# Designing a minibinder for the phosphate transporter protein PstBb

How can a small protein cover exposed hydrophobic side chains while accommodating the charged and polar groups beside them? That is the problem at this site on the second part of the bacterial phosphate-transport ABC transporter protein PstBb.

Target sequence: MRTLNRMNDKVSGYRYSGDVLLGGRSIFNYRDVLEFRRRVGMLFQRPNPFPMSIMDNVLAGVRAHKLVPRKEFRGVAQARLTEVGLWDAVKDRLSDSPFRLSGGQQQLLCLARTLAVNPEVLLLDEPTSALDPTTTEKIEEFIRSLADRLTVIIVTHNLAQAARISDRAALFFDGRLVEEGPTEQLFSSPKHAETARYVAGLSGDVKDAKRGN

Starting 92-residue minibinder: SDEEEAEEAMEALTQLLVEVGLAGPKGDEAREKLEELLERMRRARVNPEALRRYIEWVKRFVEQYRIYIPDMEFFELVIEMLEELLEEVERR

Backbone model:
Amino acid sequence: MRTLNRMNDKVSGYRYSGDVLLGGRSIFNYRDVLEFRRRVGMLFQRPNPFPMSIMDNVLAGVRAHKLVPRKEFRGVAQARLTEVGLWDAVKDRLSDSPFRLSGGQQQLLCLARTLAVNPEVLLLDEPTSALDPTTTEKIEEFIRSLADRLTVIIVTHNLAQAARISDRAALFFDGRLVEEGPTEQLFSSPKHAETARYVAGLSGDVKDAKRGN
Amino acid sequence: SDEEEAEEAMEALTQLLVEVGLAGPKGDEAREKLEELLERMRRARVNPEALRRYIEWVKRFVEQYRIYIPDMEFFELVIEMLEELLEEVERR
């Protein structure tokens, strides 16, 4: 419950819920941290490719958790890079450093890496705030496509983004949940005065928490 | 070459850090491997500026993946030993 708050409590706009359940259990009550690490993937505001090849980046979690035999590595990497729409751009330079990729391509690579271990929950901490509008649209479209098969929780201060991509939102202020509900209702007819002030454009910031579906 | 050996050692260290950070501690094996890789970088006379940038990456990795890392003592040791190596290499 409070672990998500501790992770993100210094950044205005983080989504927050009282508890997050995974398979009927709270993810914060798991007895084995290894189980948490595999089931919950995270993506951070700044792309964080590892100082290793593009291929090794995608496979980092697969290798760390020993999920498949080495003979299957290339196939897994190709599948995940194809899924995020990066394969054609990198297929001839899989051994290259990822740091020459654009910021958007680096974020897609990090997404491919995170997805390669087949997480049940994806936590996205301002995933597009450092990216240009065209790249933001591509990543938003991909995030929407994930909602059919993953629980997706997004922290963002971008009101328009939350309206475009989330089903439910939650506004947090000073570590406290102010209001939550269907995204459209929260932005068009907020129930609390603090939410109304926020949406009315005192800033472009939006705070939401949702489980992707 | 020495440059290739230092790069190989840094890549191997990255693999170790990712494994410990994402899949969990490996006890004495991880410490032994850490010491081996640092000695390889020392003998290869790793470039100080490359090492400085690597240390900054390690610090950022630890900060970002803190929720996954139950054994911060290992990562604190890694950073300490890398900073000691940097000081040693810069004295030359």

All structures and binding effects here are predicted by computation rather than measured in a laboratory.

The binder meets the target mainly through helices 1 and 3. Each variant adds one mutation to the incumbent, the best design so far, and is compared with it.

## 1. Y65W

Problem: What affinity change is expected from Y65W, in helix 3?

Solution: A predicted decrease. Binder Y65 lies against target F44 and F50, whereas tryptophan keeps only F44. Binder E19 also loses target A64, and binder I67 loses target F36. The larger ring may fit poorly here.

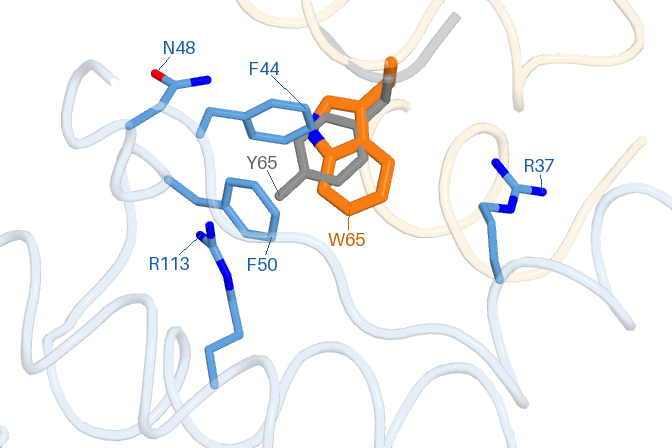
Y65W with target F44, N48 and F50, showing the old side chain in gray, the new in orange and target residues in blue. Only one of the repeated predictions is pictured each time, with dashes for its possible hydrogen bonds; only those that persist from model to model count as bonds in the text.

## 2. I67A

Problem: Is I67A, in helix 3, a good or bad idea for binding?

Solution: Neither, really; predicted binding holds steady. Alanine gives up isoleucine's contacts with target F36 and M42, while binder Q15 gains target R63. The lost packing seems dispensable or compensated, and the incumbent stays.

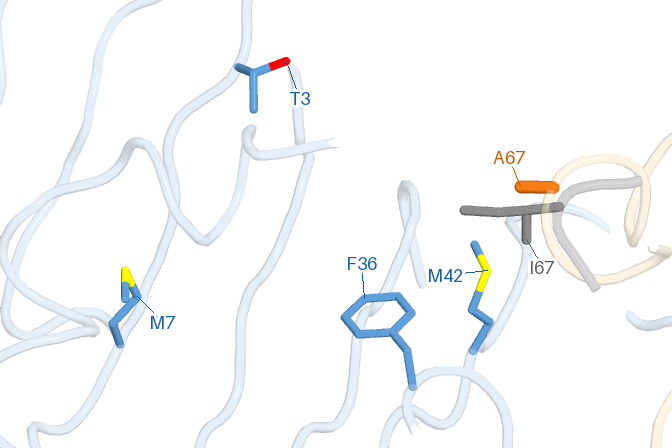
I67A with target F36 and M42.

## 3. Q64E

Problem: Does Q64E, in helix 3, gain or lose affinity relative to the incumbent?

Solution: Neither; modelled affinity is conserved. Glutamate loses packing against target N48 but still hydrogen-bonds to it and touches target F44. Its similar shape probably lets it stand in for glutamine. The mutation is not retained.

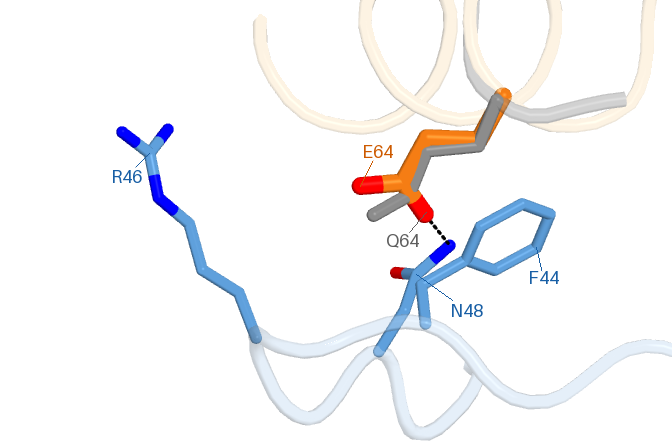
Q64E with target F44, R46 and N48.

## 4. W57L

Problem: Is W57L, in helix 3, likely to reinforce the interaction?

Solution: No, it is predicted to undermine it. Binder W57 rests on target F50 and P51. Leucine keeps P51 and reaches target F99, but loses F50. Among other shifts, binder E11 approaches the like-charged target D56. Losing the aromatic contact is a plausible cause.

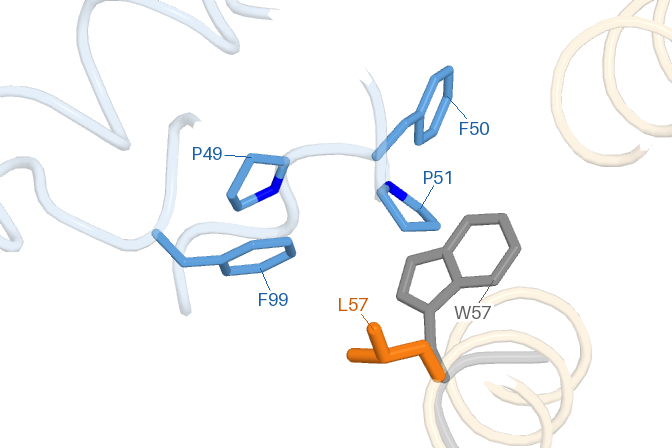
W57L with target F50, P51 and F99.

## 5. F61W

Problem: How is affinity expected to change with F61W, in helix 3?

Solution: A large decrease is predicted. Either ring touches target F50, but tryptophan appears to crowd its neighbours. Binder Y65 and I67 lose target F50 and F36, respectively, and binder Y68 loses its hydrogen bond to the backbone of target V40.

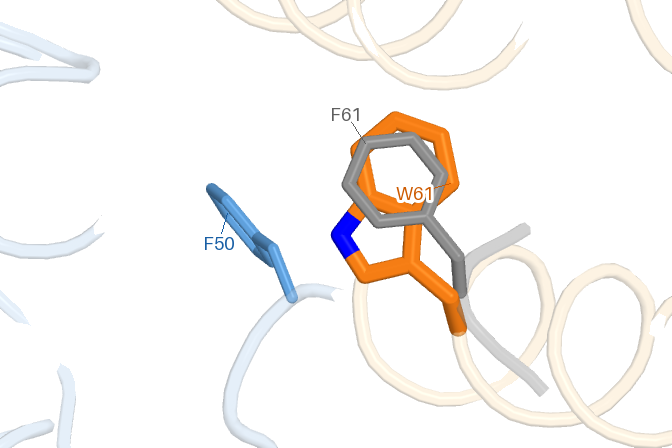
F61W with target F50.

## 6. W57E

Problem: What about W57E: good or bad for binding?

Solution: Bad; predicted binding drops sharply. Glutamate loses tryptophan's contact with target F50 and only grazes target P51, which binder Y54 also releases. A carboxylate is costly to remove from water, and this nonpolar patch probably offers little in return.

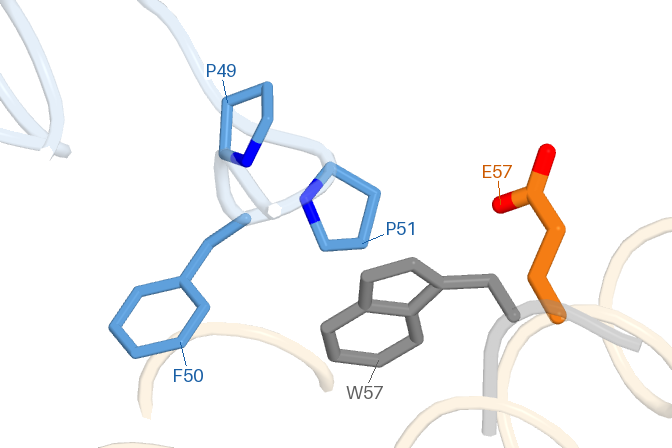
W57E with target P49, F50 and P51.

## 7. Y68L

Problem: Is affinity gained or lost with Y68L, in helix 3?

Solution: Neither, according to the prediction. Leucine preserves contact with target F36 and M42, and its backbone still hydrogen-bonds to target R37. Tyrosine's packing against R37 and hydrogen bond to the target V40 backbone disappear, suggesting that neither is essential. The incumbent keeps Y68.

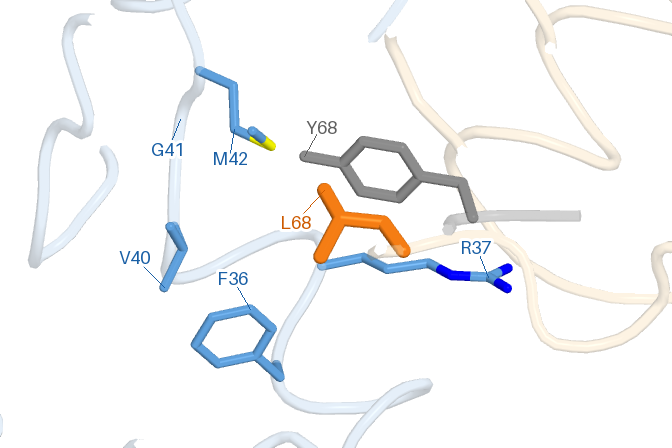
Y68L with target F36, R37, V40 and M42.

## 8. Q64Y

Problem: Is Q64Y likely to strengthen the interaction?

Solution: No, it is expected to stay about the same. Like glutamine, tyrosine touches target F44 and N48, but it lacks the hydrogen bond to N48. Its ring may offset that loss. The incumbent keeps Q64.

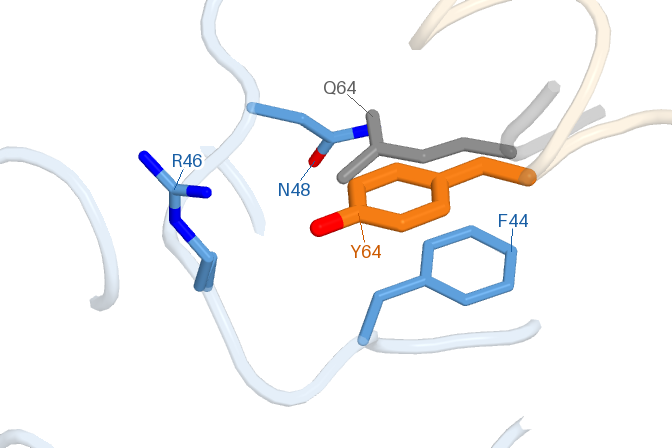
Q64Y with target F44, R46 and N48.

## 9. E19L

Problem: What should happen to affinity with E19L, in helix 1?

Solution: It is predicted to fall. Both side chains touch target A64, so the contacts do not explain the result.

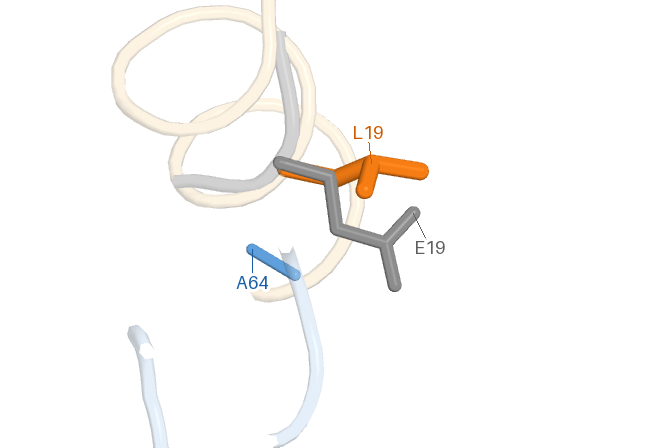
E19L with target A64.

## 10. P70E

Problem: Is P70E, in the loop after helix 3, a good or bad idea?

Solution: A good one; predicted affinity rises greatly. Proline simply rests against target R37. Glutamate forms a salt bridge with that arginine and also touches target V33. Pairing opposite charges probably drives the gain, and this variant becomes the incumbent.

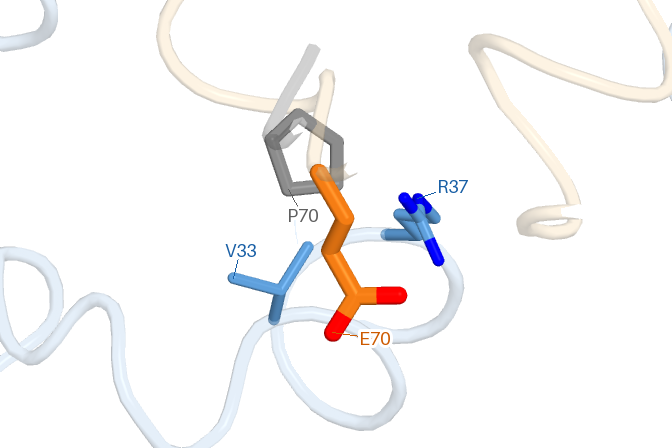
P70E with target V33 and R37.

## 11. V18W

Problem: Does V18W, in helix 1, gain or lose affinity against the new incumbent?

Solution: It loses heavily in predicted affinity. Valine touches target F50 and A60, while tryptophan keeps only F50. Binder L22 loses its backbone hydrogen bond to target H65, and binder A23 and Y65 lose target A64 and F50, respectively. The bulky ring may wedge the surfaces apart.

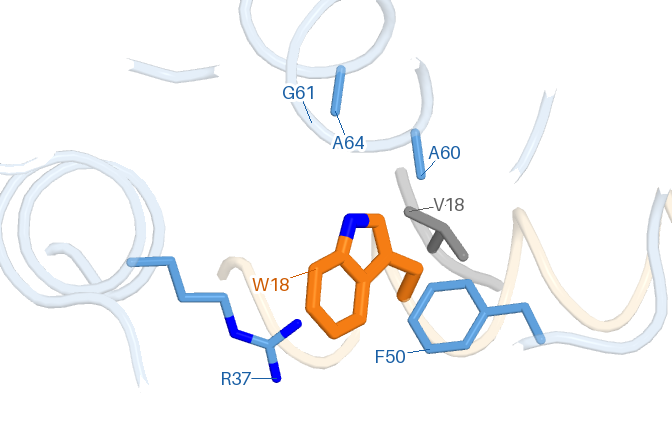
V18W with target F50, A60 and A64.

## 12. A23G

Problem: Is the interaction likely to be reinforced by A23G, in helix 1?

Solution: No, the modelled interaction weakens. Alanine sits against target A64, whereas glycine only brushes target R37, A64 and H65. Removing the methyl group probably costs packing, and glycine's flexibility may also loosen the helix.

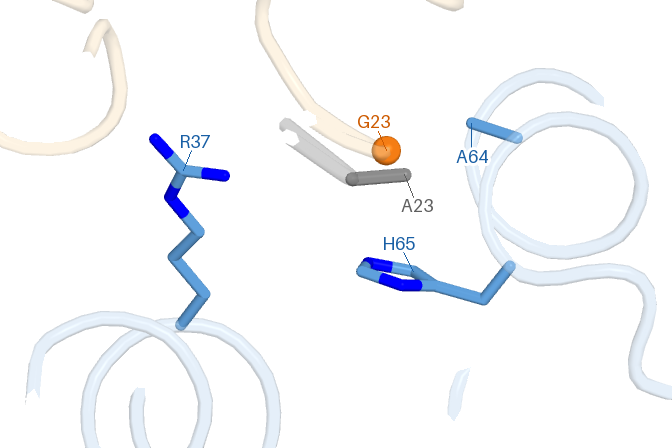
A23G with target R37, A64 and H65.

## 13. W57F

Problem: What affinity change is expected from W57F?

Solution: A predicted increase. Phenylalanine keeps target F50 and P51, though it loses the hydrogen bond that the incumbent's W57 makes to target N48. In helix 1, binder T14 gains target F50, binder A23 gains target H65, and binder Q15 hydrogen-bonds to the target A60 backbone.

Unlike leucine or glutamate, the smaller ring preserves aromatic packing, and it may let helix 1 settle closer. This variant, which also carries P70E, becomes the incumbent.

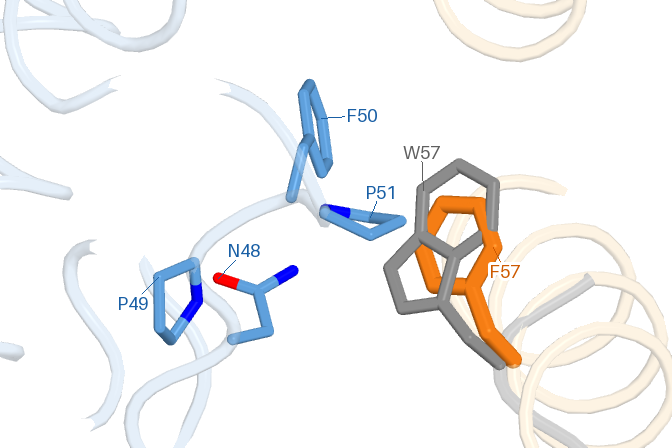
W57F with target N48, F50 and P51.

## 14. Y65T

Problem: And Y65T: good or bad for binding?

Solution: Bad; computed binding falls steeply. The incumbent's Y65 touches target F44 and F50 and hydrogen-bonds to target N48. Threonine, probably too short, makes no lasting target contact. Binder R60 also comes near target R46, another positive charge.

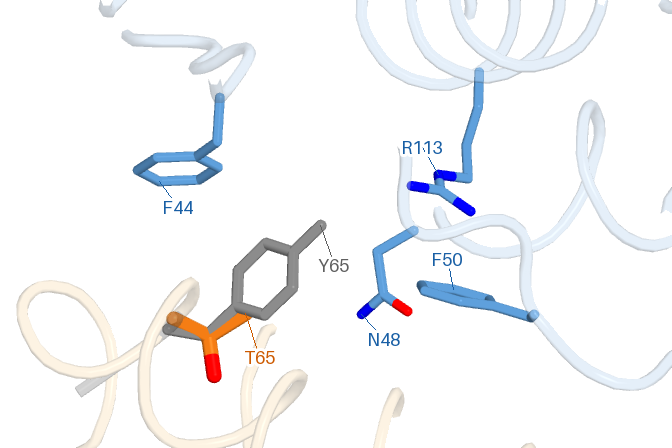
Y65T with target F44, N48 and F50.

## 15. Y65E

Problem: Compared with the incumbent, does Y65E gain or lose affinity?

Solution: A large loss is predicted. Glutamate holds none of tyrosine's contacts, and the binder shifts on the target. Binder T14 loses target F50, binder Q15 loses target A60 and R63, and binder R60 approaches target R46. A charged group seems a poor substitute for a ring beside two phenylalanines.

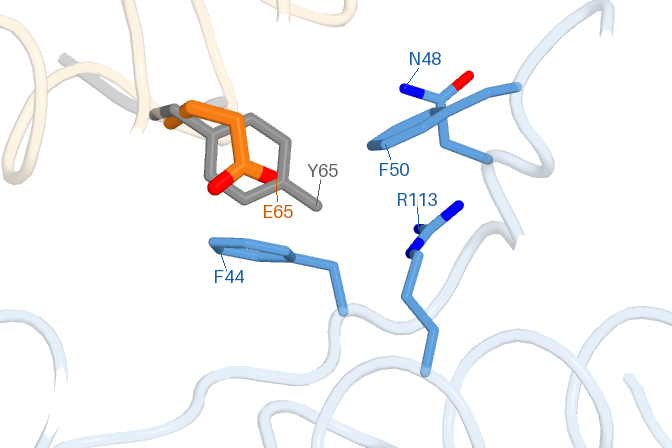
Y65E with target F44, N48, F50 and R113.

## What this target wants

The best design combines P70E and W57F and is predicted to bind far better than the start.

Final sequence: SDEEEAEEAMEALTQLLVEVGLAGPKGDEAREKLEELLERMRRARVNPEALRRYIEFVKRFVEQYRIYIEDMEFFELVIEMLEELLEEVERR

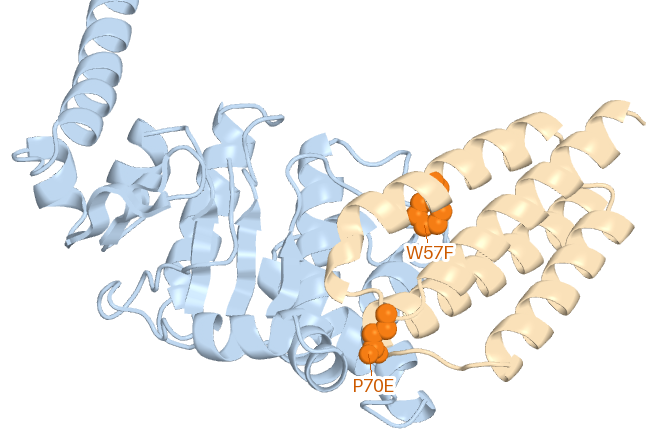
The final complex, with the target in pale blue, the binder in pale orange and the side chains changed by W57F and P70E as orange spheres.

The predictions favor a closely fitted hydrophobic cluster around target F44, F50 and P51. Among the residues compared, that means binder phenylalanines at 57 and 61, tyrosine at 65 and a compact valine at 18. Beyond this cluster, they favor binder E70 paired with target R37, and binder E19 and A23 against target A64. Binder positions 64, 67 and 68 tolerate the mutations tried.

The predictions disfavor tryptophan at binder positions 18, 61 and 65, loss of the ring at 57 or 65, leucine at 19 and glycine at 23. Fit appears to matter more than bulk, and added negative charge is favored beside target R37 but penalized within the hydrophobic cluster.